Mutating a nanobody against a Streptomyces gas vesicle protein

An arginine, flanked by acidic side chains from the binder, stood out in the helical site chosen on a gas vesicle protein from Streptomyces. Nearby lay exposed leucines and a cluster of aspartates and glutamates. The binder was a nanobody, numbered here sequentially along its chain, as is the target. Every structure and binding outcome described below was computed, and none was measured.

Target sequence: MIGFVGWVLRRVVAEAERVYYDPATVQGELKALEEQLTSGLVDEAEFDRREDELLDRLAEVRRRNDGNGTA

Starting nanobody: QVQLQESGGGLVQPGGSLRLSCAASGDISRFYILGWYRQSPGKQRELVATITRRGKTDHVYSVKGRFTISRENAKNAWYLQMNSLKPEDTGVYYCHADVGVFGESWGQGTQVTVSS

Here is the predicted structure of the unmutated complex.
């Protein structure tokens, strides 16, 4: 009984992580951030900070997908 | 789309060194992440090292201190310097680029064999 609930929760969490760590999501945010810089909506310091965070996240997404998506 | 070609693989003795190169057919300065992967026989392809557009590098634990990724945007190329090679490093090495929204590109692979 407890093992079944744990099994279900692990599947739900795994599926949510797959959707959350889609590289297209992070790539879209990077593109939007680049557009904000060129439009003058963010300055270079804010752009650098947010770009660093998004690039780190994209690298993590690639690690997760490459280790998980090879099947 | 951008095409990638590896070079620099070969046969080397344990303890030896190789330098892999990846040449891109286009401008790499706008690519988000450049990387190297490897695949040993019977195993899944695994990440070896990455370098971001801003120059931040990351290496998997098994190669840290021995391998170094670098990039030359002016030459549309990036590299993997492999030192202190071990038989366990044997495999096909692939370069990879995260080009942008909905895009990635892979090389065709270069064989690295570490054997006494």

In the starting model, the binder's CDR1 loop covered the leucines, CDR2 faced the acidic cluster, and CDR3 spanned target Gln27 and that arginine, Arg62. Each round mutated the running best, initially this design.

1. Ile33Ser/Lys56Arg altered CDR1 and CDR2 together. Binder Ile33 had rested against target Leu58 and Ala59, and binder Lys56 had formed a salt bridge with target Asp56. The variant was predicted to be a poorer binder than the running best. It could not be placed reliably, and although lost hydrophobic contact was a plausible cause, the two mutations could not be separated.

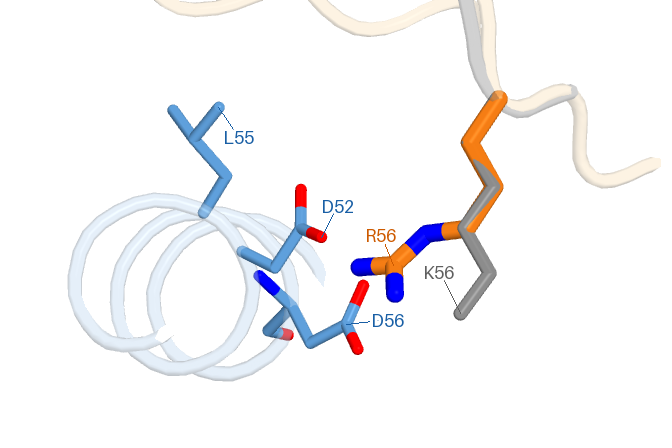
Lys56Arg, laid onto the earlier pose near target Asp52, Leu55 and Asp56, with the old side chain gray, the new one orange and target residues blue. Only one of the repeated predictions is pictured each time, with dashes for its possible hydrogen bonds; a bond that most other predictions lack is treated as absent in the text.

2. Asp98Asn changed a CDR3 residue that hydrogen-bonded to target Gln27, touched Leu58 and paired with Arg62. Modelled binding moved downward, and no dependable pose emerged. Asparagine has nearly the shape of aspartate but no charge, which suggested that the salt bridge mattered.

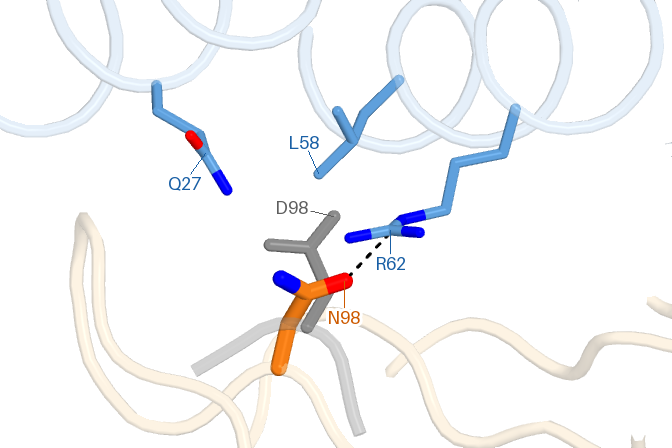
Asp98Asn with target Gln27, Leu58 and Arg62.

3. Arg54Ile/Gly100Leu replaced a CDR2 arginine that bridged to target Asp48, Glu51 and Asp52 and lay against Leu55, along with a CDR3 glycine whose backbone bonded to target Gln27. The predicted complex was weaker, and its arrangement was uncertain. A nonpolar group among acids or a stiffer CDR3 could have been responsible.

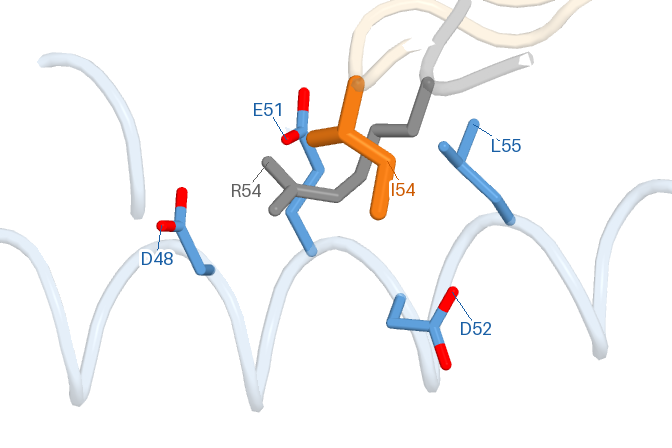
Arg54Ile with target Asp48, Glu51, Asp52 and Leu55.

4. Asp98Arg reversed the charge of the binder residue that met target Gln27, Leu58 and Arg62. The computed effect was unfavorable for binding. The model settled on no clear pose, perhaps because a long cation now faced target Arg62.

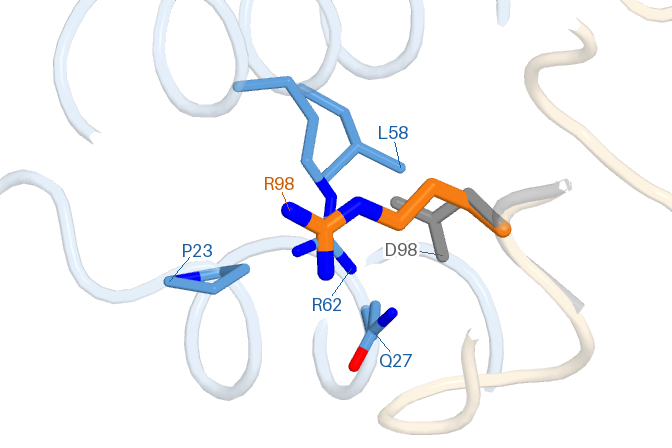
Arg replacing Asp98, laid onto the earlier pose beside target Gln27, Leu58 and Arg62.

5. Arg54His returned to the binder arginine amid target Asp48, Glu51, Asp52 and Leu55. The variant was predicted to be on par with the running best, which was retained. Histidine hydrogen-bonded to Glu51 and touched Asp52, but the salt bridges disappeared, as did contacts from binder Thr52, Gly100 and Phe102 to target Leu55, Gln27 and Ala24, respectively. A polar partner for the acids apparently sufficed here.

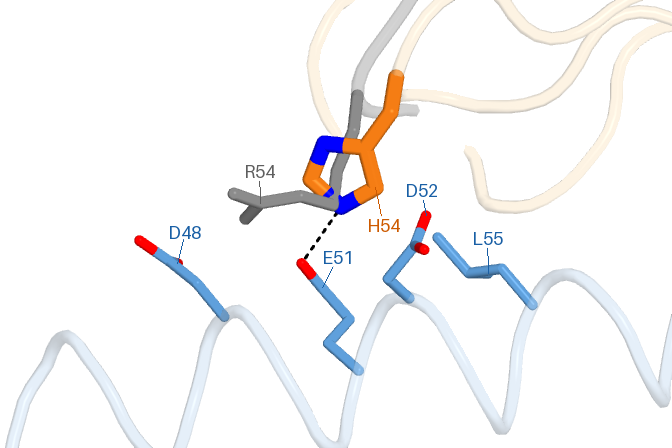
Arg54His with target Asp48, Glu51, Asp52 and Leu55.

6. Gly103Pro affected a CDR3 residue that only grazed target Gln27. Per the model, binding declined, and the binder's position became unclear. Proline restricts the backbone and lacks an amide hydrogen, so it may have distorted the loop.

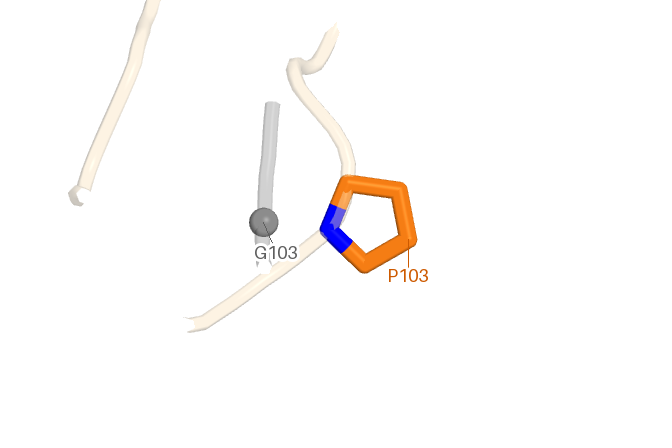
Gly103Pro laid onto the earlier pose, with no target residue near enough to draw.

7. Arg30Ser/Phe102Gly changed a CDR1 residue with no persistent target contact and a CDR3 residue that touched target Ala24 and bonded through its backbone to Gln27. The modelled complex was tighter, and this variant became the running best. Binder Ser30 likewise made no lasting contact, while Gly102 kept the backbone bond without touching Ala24. The aromatic ring thus seemed dispensable, though neither mutation could be credited alone.

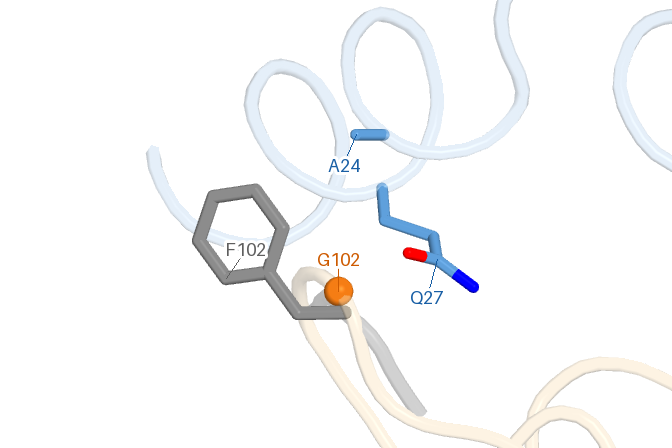
Phe102Gly with target Ala24 and Gln27.

8. Gly103Val revisited the binder glycine at the fringe of target Gln27. The predicted effect was favorable, and the mutation was carried forward. Valine also scarcely reached Gln27, so contacts did not explain the gain. It may have steadied the loop in a conformation unavailable to proline.

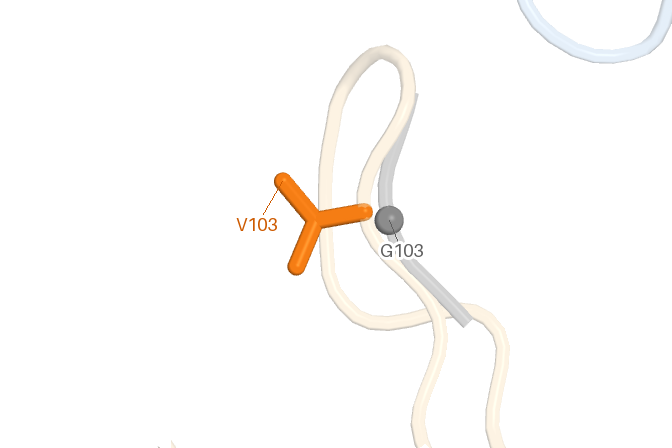
Gly103Val, with no target residue near enough to draw.

9. Lys56Arg, now made alone, replaced the CDR2 lysine that lay against target Asp56 and paired with its charge. The model indicated a poorer binder than the running best. Arginine preserved those interactions and added a salt bridge to target Asp52, leaving the decline unexplained by contacts.

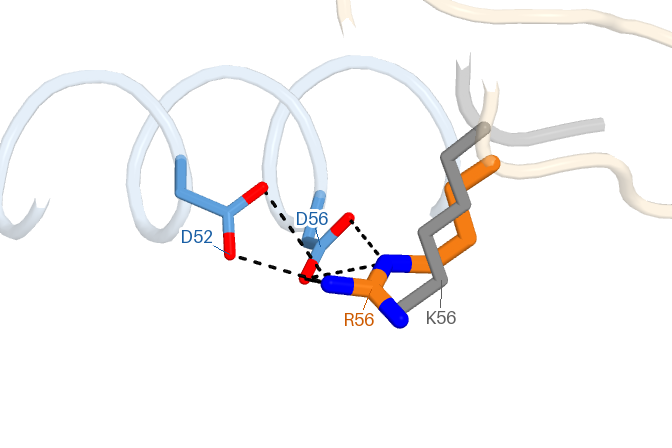
Lys56Arg with target Asp52 and Asp56.

10. Arg53Tyr removed a CDR2 side chain that bridged target Glu34 and Glu51. Computed binding fell sharply, and no reliable pose remained. A neutral ring probably could not replace a flexible cation linking these glutamates.

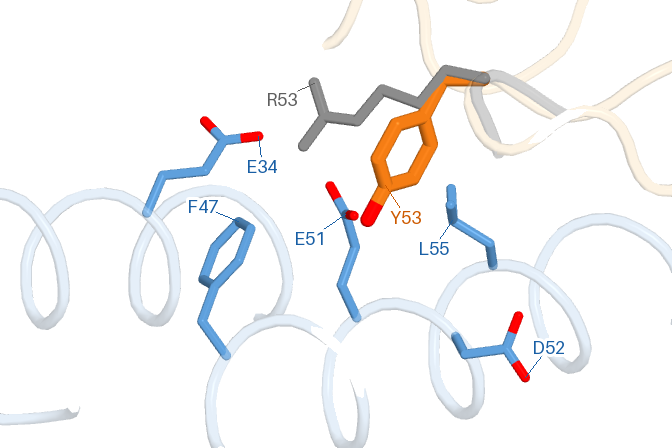
Arg53Tyr laid onto the earlier pose, near target Glu34, Phe47, Glu51 and Leu55.

11. Ile33Arg put a charge at the CDR1 position resting on target Leu58 and Ala59. The predicted complex was far weaker. The binder shifted, with Arg33 pairing with target Asp52 and Asp56 and touching Leu55, while binder Arg54 reached target Glu44 and Phe47. Binder Tyr32 left target Gln27 and Leu58, and binder Tyr37 lost its hydrogen bond to target Asp66. The new salt bridges apparently came at the expense of a better overall fit.

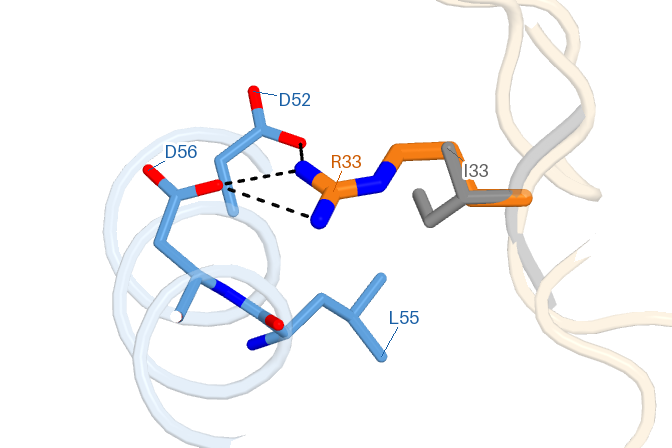
Ile33Arg with target Asp52, Leu55 and Asp56, the old binder laid onto the new pose.

12. Asp98Trp placed a bulky ring where the binder's aspartate had paired with target Arg62. The modelled effect was strongly unfavorable, with no trustworthy placement of the binder. Crowding probably compounded the loss of charge.

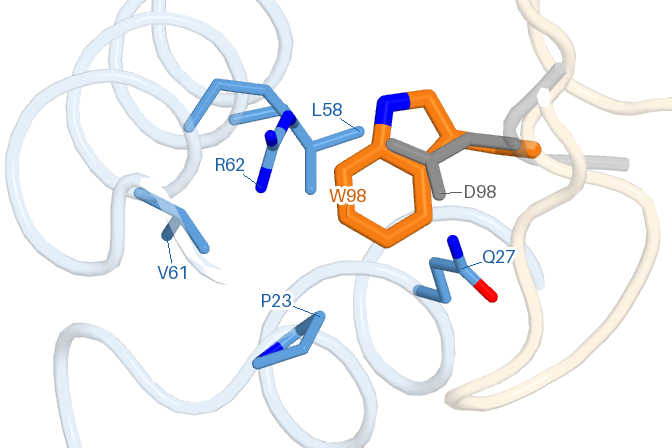
Asp98Trp with target Gln27, Leu58, Val61 and Arg62.

13. Tyr32Asn shortened a CDR1 residue that covered target Gln27, Leu30, Leu55 and Leu58 and hydrogen-bonded to Glu34. The result was predicted to bind less well than the running best. Asparagine retained only the Leu58 contact, presumably being too small and polar to cover the leucines.

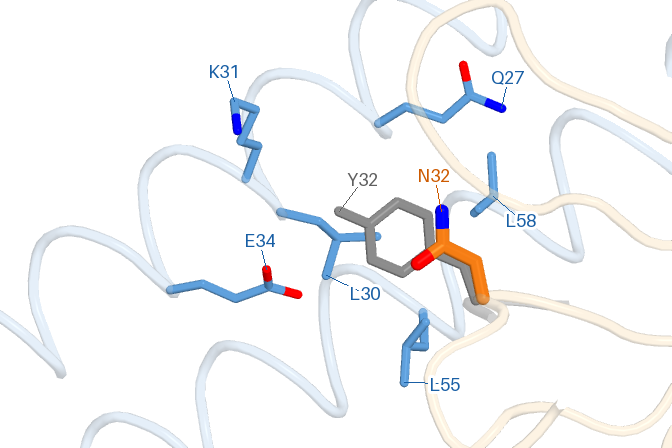
Tyr32Asn with target Gln27, Leu30, Glu34, Leu55 and Leu58.

14. Ile33Leu exchanged the binder side chain on target Leu58 and Ala59 for its isomer. Per the model, binding moved upward, and the variant became the running best. Leucine kept both neighbours and also reached target Arg62. Branching farther from the backbone probably improved the fit while preserving hydrophobic character.

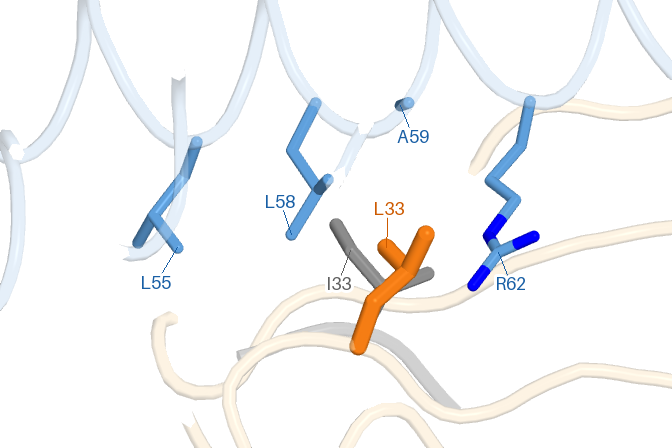
Ile33Leu with target Leu55, Leu58, Ala59 and Arg62.

15. Asp98Glu lengthened the binder acid that bonded to target Gln27 and paired with Arg62. The computed complex was weaker. Glutamate kept both interactions and touched target Leu58, but binder Tyr32, Thr52 and Arg53 lost contact with target Gln27, Leu55 and Glu34, respectively. The extra methylene may have nudged the other loops away, implying that length mattered as well as charge.

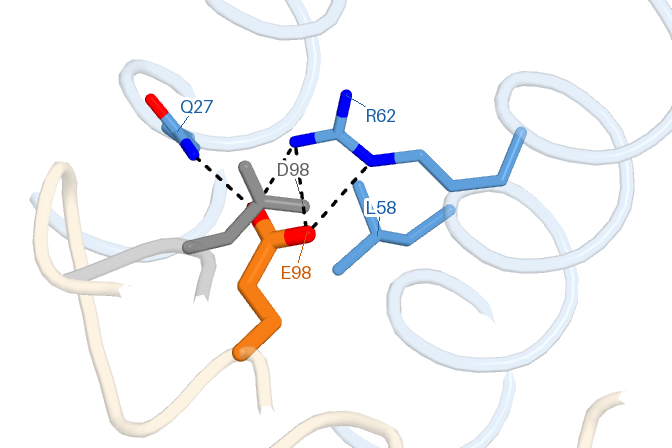
Asp98Glu with target Gln27, Leu58 and Arg62.

16. Leu33Ser/Glu104Asp shortened the CDR1 residue on target Leu58, Ala59 and Arg62, and a CDR3 acid paired with Arg62. The predicted effect was highly unfavorable. Binder Asp104 kept the salt bridge and Asp98 gained contact with target Leu58, but Ser33 merely brushed that leucine. Lost hydrophobic cover was the likelier cause, although neither mutation was tested alone.

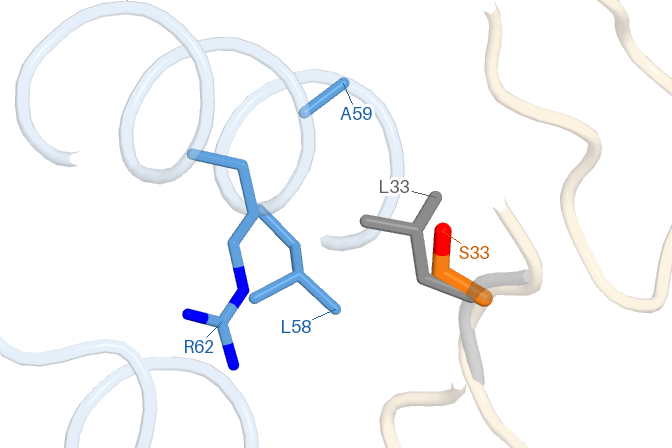
Leu33Ser with target Leu58, Ala59 and Arg62.

17. His96Ser replaced a CDR3 residue in marginal contact with target Arg62. The variant was predicted to be on par with the running best and was not adopted. Serine made no consistent target contact, suggesting that the histidine had contributed little to the interface.

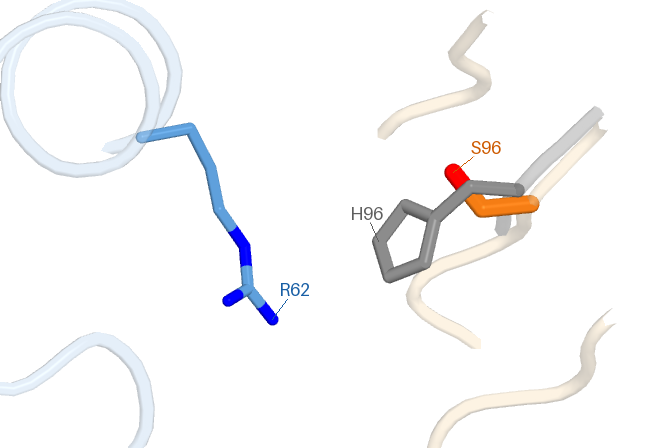
His96Ser with target Arg62.

The best design overall was that of round 14, carrying Arg30Ser/Ile33Leu/Phe102Gly/Gly103Val. It was predicted to bind far better than the starting nanobody, with moderate confidence in the modelled interface.

Final nanobody: QVQLQESGGGLVQPGGSLRLSCAASGDISSFYLLGWYRQSPGKQRELVATITRRGKTDHVYSVKGRFTISRENAKNAWYLQMNSLKPEDTGVYYCHADVGVGVESWGQGTQVTVSS

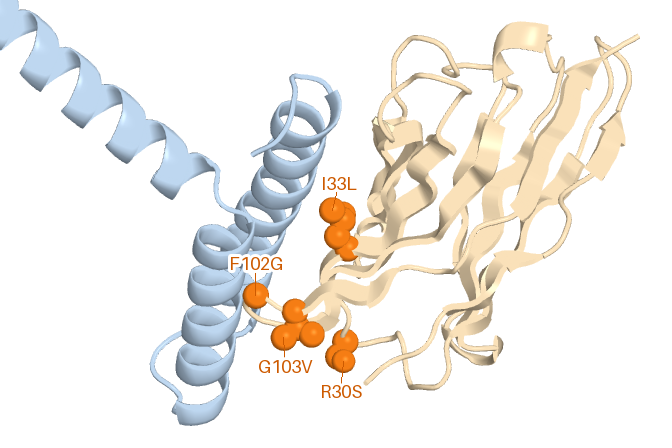
The final complex, with the target pale blue, the binder pale orange and the side chains that differ from the start shown as orange spheres.

The predictions favored a binder that covered the target's leucines and matched the charges around them. Binder position 32 preferred tyrosine to a small polar residue, and position 33 did best with leucine against target Leu58, Ala59 and Arg62. Target Arg62 called for a short acid at binder position 98, with binder Glu104 alongside. The acidic face favored binder Arg53 between target Glu34 and Glu51, and lysine over arginine opposite target Asp56, while binder position 54 accepted arginine or histidine. In CDR3, glycine at 102 was enough to keep the backbone bond to target Gln27, and valine was preferred at 103. Binder Tyr37, Leu47 and Asp58 also met the target around Arg63 and Asp66 but were never varied.

The predictions argued against arginine and probably serine at binder position 33, a neutral ring at 53, proline at 103, and any change of charge or length at 98. Adding salt bridges did not in itself improve predicted binding.